Interviewer: The target is indole-3-glycerol-phosphate synthase from Terriglobia, possibly a single domain of it.

Target sequence: MAALVEVHDGEELARAVDSGAEILGVNNRDLHTFRVSLDTSLRLAEAIPAGALRVSESGIHSADDIRLLRGAGYQAFLVGEHLMLAPDPAAALRELRT

Starting minibinder: QALHFLFLINPKLKNGKVSFTVMFLEKKGAEKYEKRIKKMAEKNIKEGEKFLKNLIKNTKNKKQKKEYKKDLKRFKALVKVRYEFQ

Designer: All structures and binding effects here are computed from modelled interfaces, not measured.

Interviewer: What does Met23Val do to the binder?

Designer: Predicted binding is far weaker. Met23, on the binder's second strand, rests against Ala76 and Leu78 of a target strand. With valine, the model cannot place the binder with confidence. Valine suits strands, but it may be too short to cover this patch.

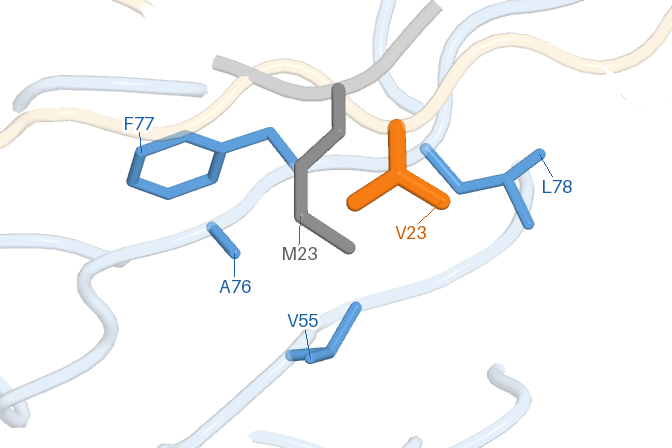
Met23Val near target Ala76 and Leu78, with the old side chain gray, the new one orange and target residues blue. Here and below, any dashes link polar atoms that lie close in one sampled model; the description keeps to bonds found in a majority of the models.

Interviewer: And Tyr33Asn, in the binder's first helix?

Designer: It ranks lower. Tyrosine lies against target Ile23 and Leu53 and hydrogen-bonds to the backbone of Gly51. The asparagine variant has no reliable modelled pose, so I can only infer that a small polar group replaces that ring poorly.

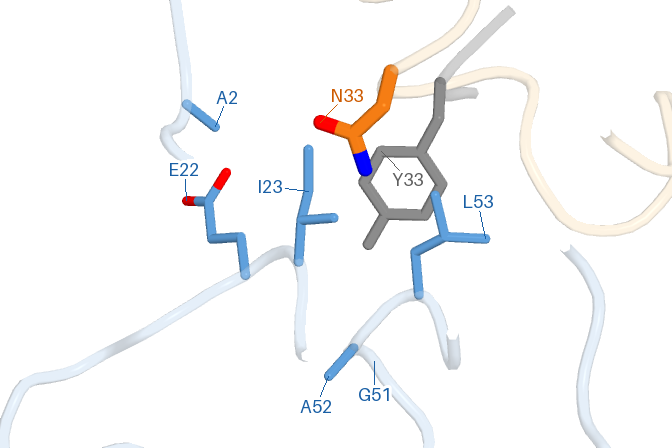
Tyr33Asn with target Ile23, Gly51 and Leu53.

Interviewer: How does Asp71Asn fare?

Designer: It is predicted to be tolerated, ranking about level. Asp71, in the binder's second helix, only grazes target Met84, and asparagine makes no consistent contact. Binder Arg74 gains hydrogen bonds to the target backbone at Leu83, Met84 and Ala86, without evident benefit. The starting design remains the reference, the best so far.

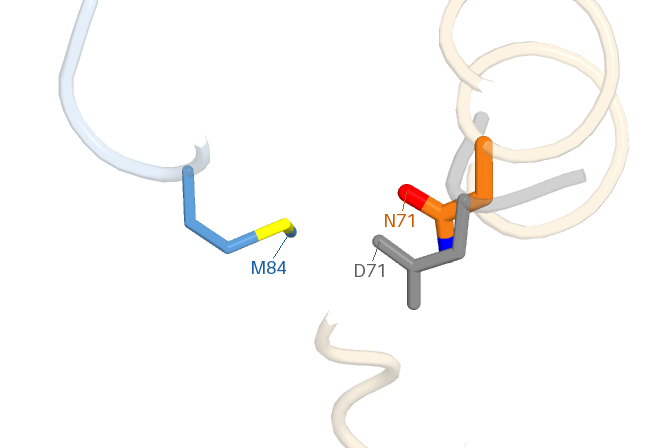
Asp71Asn beside target Met84.

Interviewer: What about Met23Phe?

Designer: That is a predicted loss. The ring keeps methionine's contacts with target Ala76 and Leu78 and adds Val55, so the contacts alone don't explain it. Taken with valine, it suggests that this site prefers a long, flexible side chain to a short or rigid one.

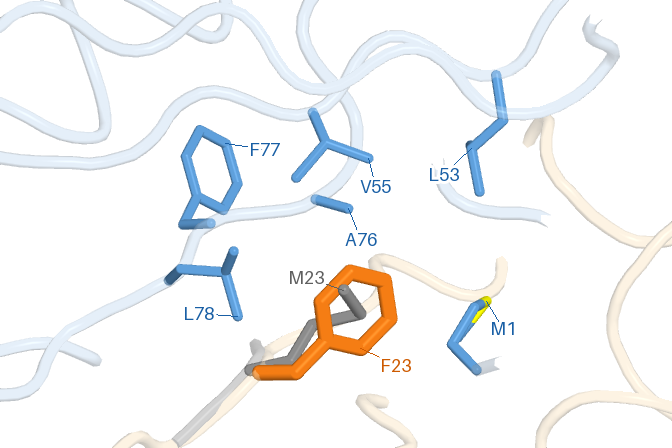
Met23Phe with target Val55, Ala76 and Leu78.

Interviewer: What happens with Val18Asp?

Designer: The design is less likely to bind, by the model. Either residue merely brushes target Met84, and the few contacts gained elsewhere don't account for the drop. Aspartate is a poor strand former, so it may unsettle the binder's second strand.

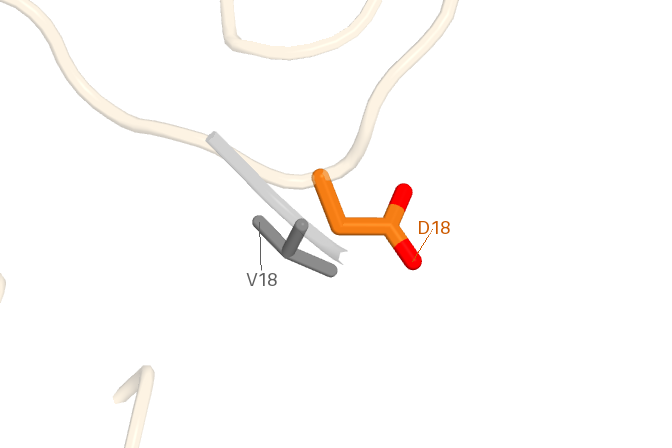
Val18Asp, with no target residue close enough to be drawn.

Interviewer: And the charge reversal Glu26Lys?

Designer: Predicted binding is weaker. Glu26, on the same binder strand, forms a salt bridge with target Arg70 and a backbone hydrogen bond with Gln75. Lysine keeps the backbone bond but puts a positive charge beside the arginine, probably turning attraction into repulsion.

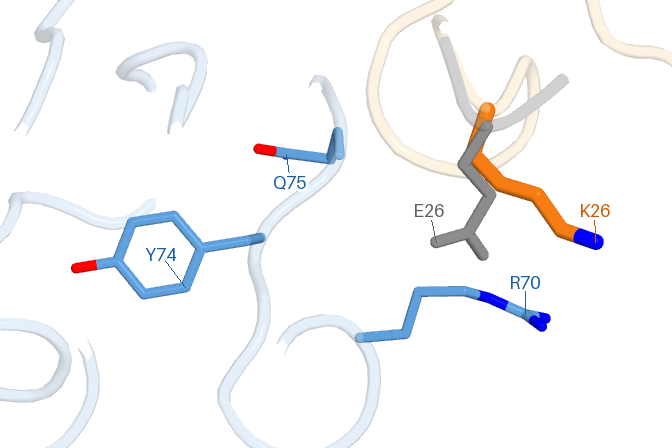
Glu26Lys with target Arg70 and Gln75.

Interviewer: Does Phe5Tyr make a difference?

Designer: The ranking is essentially unchanged. Phe5, on the binder's first strand, has only a glancing contact with target Leu93, and tyrosine has no lasting one. The added hydroxyl seems to have little to gain or disturb, and the reference keeps phenylalanine.

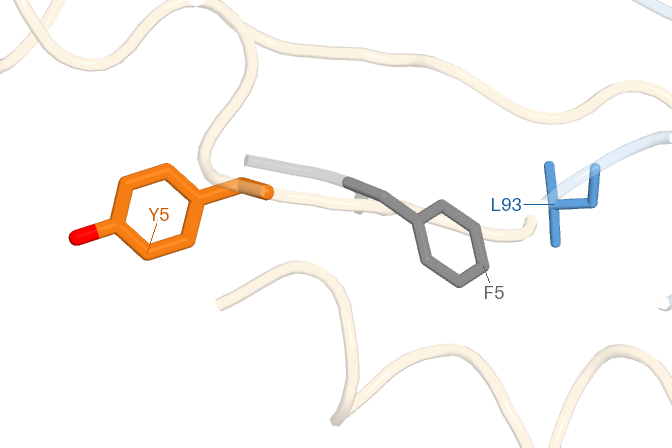
Phe5Tyr near target Leu93.

Interviewer: How about Glu84Val?

Designer: It is predicted to be damaging. From the binder's second helix, Glu84 makes a salt bridge with Arg94 on a target helix. Valine cannot pair with that charge and is less suited to a helix. Either could matter, but the modelled complex is too uncertain to show which.

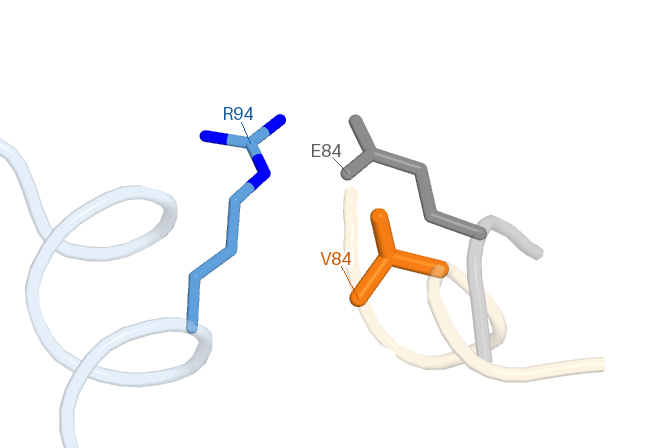
Glu84Val beside target Arg94.

Interviewer: What comes of Phe20Ser?

Designer: The design ranks lower. Phe20, on the binder's second strand, leans on target Met84. Serine still touches it, but a small polar side chain presumably covers the greasy methionine less well.

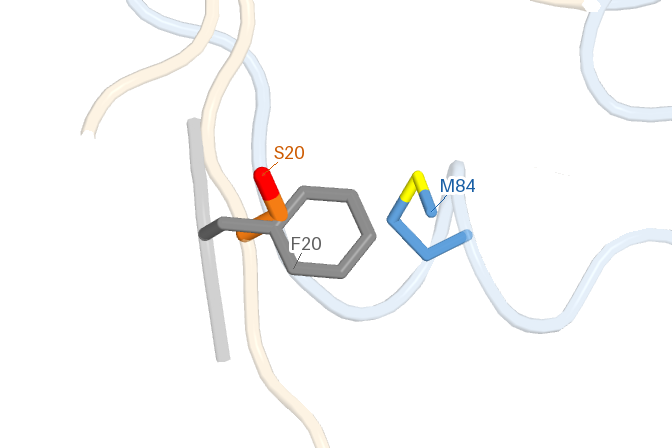
Phe20Ser against target Met84.

Interviewer: And Phe24Leu?

Designer: Predicted binding is far stronger, and this becomes the reference. Phe24, also on the second strand, nestles among target Phe77, Val79, Leu93 and Leu96. Leucine keeps the backbone hydrogen bond to Phe77 but loses that steady packing. Elsewhere, binder Leu25 picks up target Gln75 and binder Leu78 picks up Ala90, while binder Tyr33 leaves Ile23 and Leu53. These contacts don't readily explain so large a gain. Perhaps the smaller side chain lets the binder's strand and helix settle more comfortably.

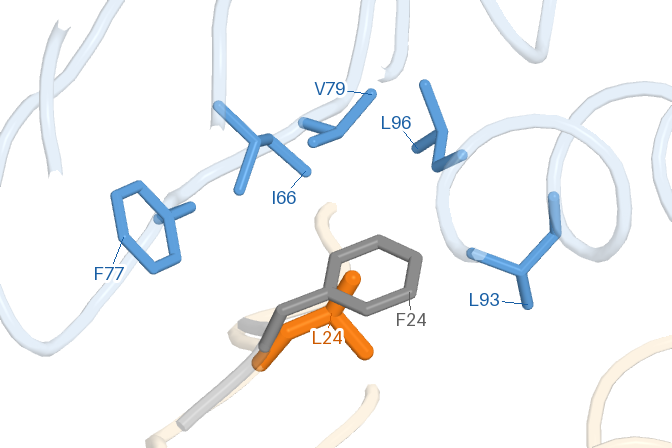
Phe24Leu among target Phe77, Val79, Leu93 and Leu96.

Interviewer: With Leu24 in place, what does Met23Val do?

Designer: It brings a large predicted loss. Methionine spans target Ala76 and Leu78, whereas valine reaches only Leu78, which fits the idea that length matters. Binder Tyr33 returns to target Ile23 and Leu53, but binder Arg36 loses Met1 and binder Leu78 loses Ala90.

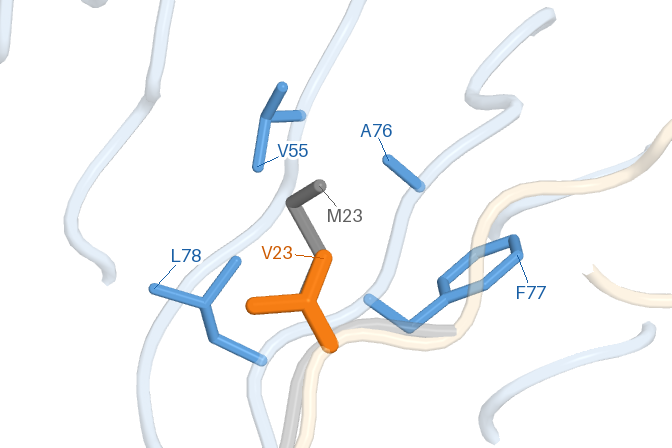
Met23Val with target Ala76, Phe77 and Leu78.

Interviewer: What about Phe85Met, near the binder's C-terminus?

Designer: It ranks below the reference. Phe85, in the second helix, lies across target Leu93, Arg94 and Arg97, and methionine retains only Arg97. The neighboring binder Glu84 also loses its packing with Arg94 and its backbone hydrogen bond to Arg97. A broad ring probably holds this end of the helix in place better.

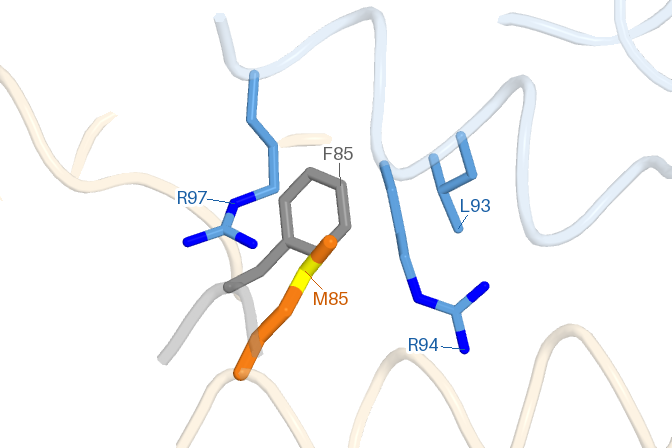
Phe85Met with target Leu93, Arg94 and Arg97.

Interviewer: How does the binder take Leu78Ala?

Designer: The model finds it less likely to bind. Binder Leu78 extends from the second helix onto Pro89, Ala90 and Leu93 of a target helix. Alanine hardly reaches even Leu93, so it likely leaves that hydrophobic surface poorly covered.

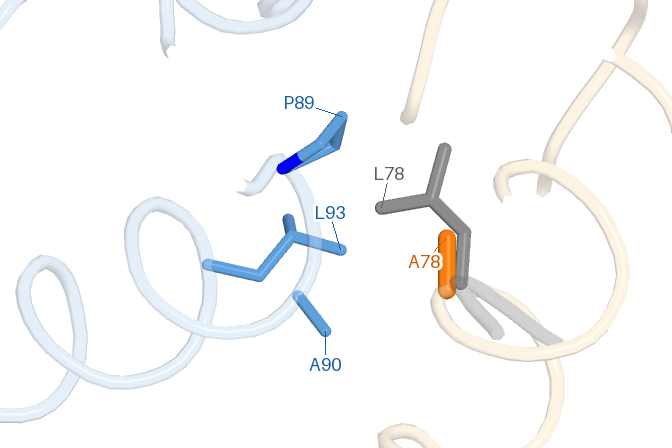
Leu78Ala with target Pro89, Ala90 and Leu93.

Interviewer: And Glu84Tyr?

Designer: Predicted binding weakens. In the reference, Glu84 both packs against target Arg94 and forms a salt bridge with it. Tyrosine keeps only the backbone hydrogen bond to Arg97. Since valine also ranks lower here, the negative charge is the likeliest thing missing.

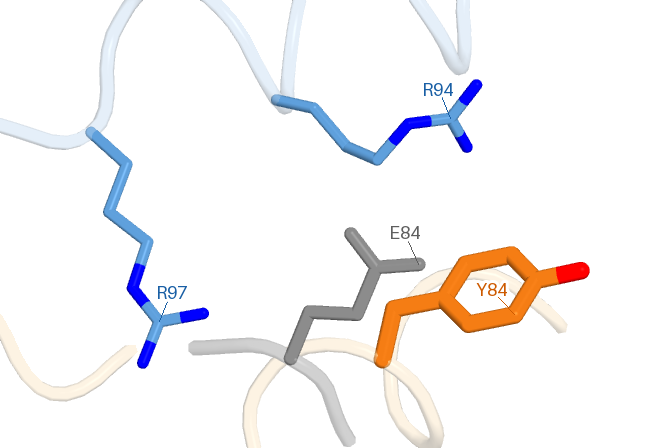
Glu84Tyr with target Arg94 and Arg97.

Interviewer: What is the result of Leu78Phe in the binder?

Designer: The substitution is predicted to be damaging. The ring keeps target Pro89 and Leu93 and trades Ala90 for Leu83. Farther off, binder Leu3, Phe5 and Leu25 lose their contacts with target Arg70, Phe77 and Gln75, respectively, although binder Tyr33 gains some. The extra bulk may shift the binder. With alanine also ranking lower, leucine's size appears to fit best.

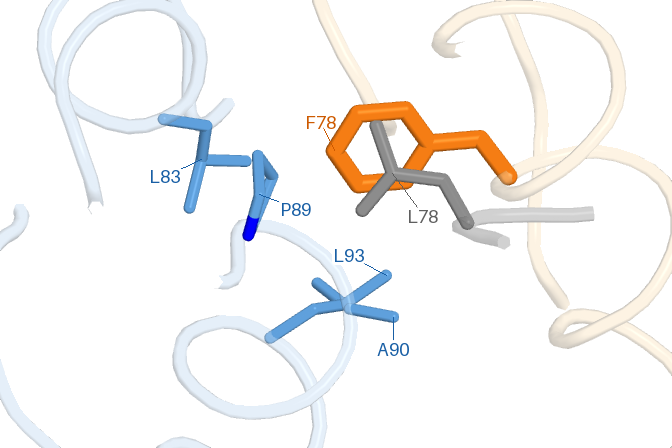
Leu78Phe with target Leu83, Pro89, Ala90 and Leu93.

Interviewer: How does Tyr33Lys compare?

Designer: It ranks lower. Tyr33 has no persistent target contact in this reference, and lysine actually adds a hydrogen bond to the backbone of target Gly51, so the contacts don't explain the result. Given asparagine's outcome too, the ring may help support the binder's own fold.

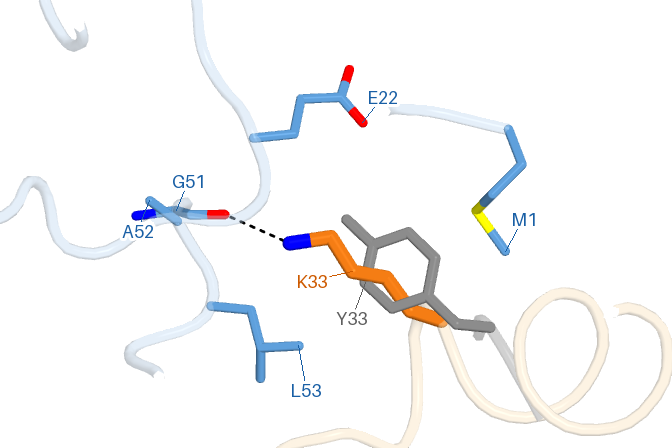
Tyr33Lys with target Glu22, Gly51 and Leu53.

Interviewer: And Phe20Leu?

Designer: That is a predicted gain, and it joins Leu24 in the reference. Leucine sits against target Met84, as phenylalanine does. Around it, binder Arg74 now meets Met84 and binder Leu78 moves from target Ala90 to Leu83, while binder Glu26 adds packing against Arg70. Unlike serine, leucine stays hydrophobic, and being smaller than phenylalanine, it may give the second helix room to approach.

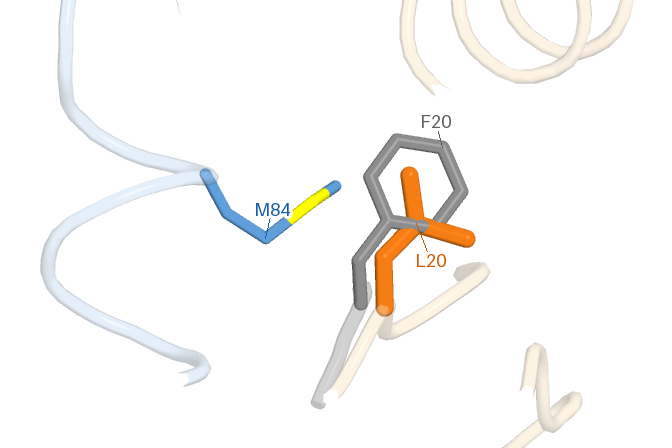
Phe20Leu against target Met84.

Interviewer: With both leucines present, what does Met23Val do?

Designer: Predicted binding is weaker than for the reference. Valine again keeps target Leu78 and loses Ala76. Its shorter reach seems to be a drawback in each of these backgrounds, so methionine stays.

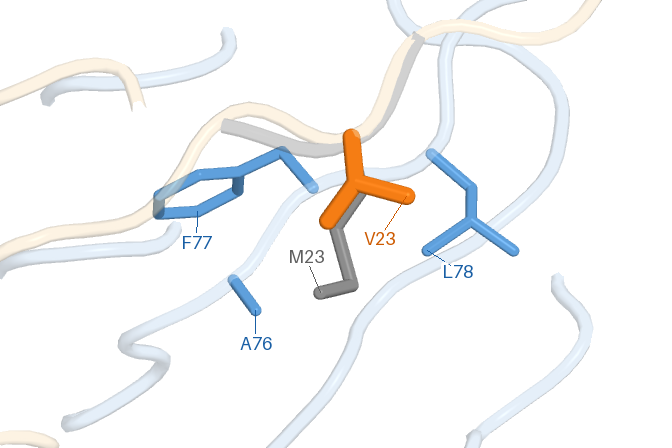
Met23Val beside target Ala76 and Leu78.

Interviewer: Which design ranks highest overall?

Designer: The one carrying Phe20Leu and Phe24Leu. It ranks far above the start, and the model is confident in its interface.

Final sequence: QALHFLFLINPKLKNGKVSLTVMLLEKKGAEKYEKRIKKMAEKNIKEGEKFLKNLIKNTKNKKQKKEYKKDLKRFKALVKVRYEFQ

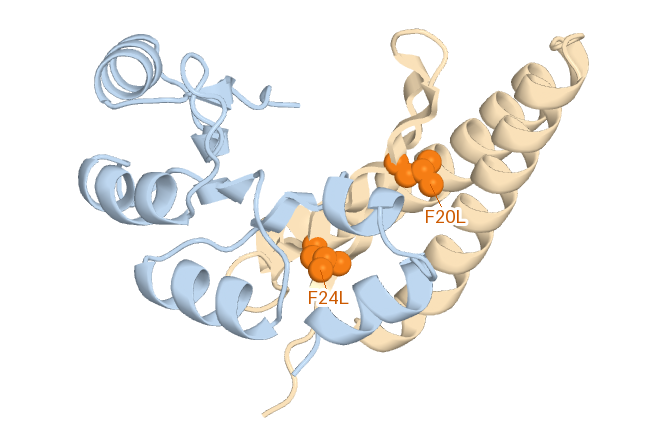
The whole final complex, with the target pale blue, the binder pale orange and the side chains that differ from the start as orange spheres.

Interviewer: So what does this target want from a binder?

Designer: The predictions favor a strand that pairs with the target's own, with backbone hydrogen bonds from binder Val22, Leu24 and Glu26 to target Val79, Phe77 and Gln75. Along it, they favor a long, flexible methionine at 23 over target Ala76 and Leu78, leucine rather than phenylalanine at 20 and 24, and a negative charge at 26 facing target Arg70.

They also favor a helix laid against the target's C-terminal helix. Binder position 78 does best with leucine against target Pro89 and Leu93, position 84 with glutamate paired to Arg94, and position 85 with an aromatic ring over Leu93 and Arg97. Binder Val81 contacts the same surface but is untested. Tyr33 is worth keeping, although its role is unclear, while conservative substitutions at 5 and 71 change little.

By the model, the things to avoid are a positive charge at binder position 26, losing the acid at 84, serine at 20, aspartate at 18, and either shrinking or enlarging the side chains at 23 and 78. Fit appears to matter more than added contacts, since the largest predicted gain comes from a side chain that touches the target less.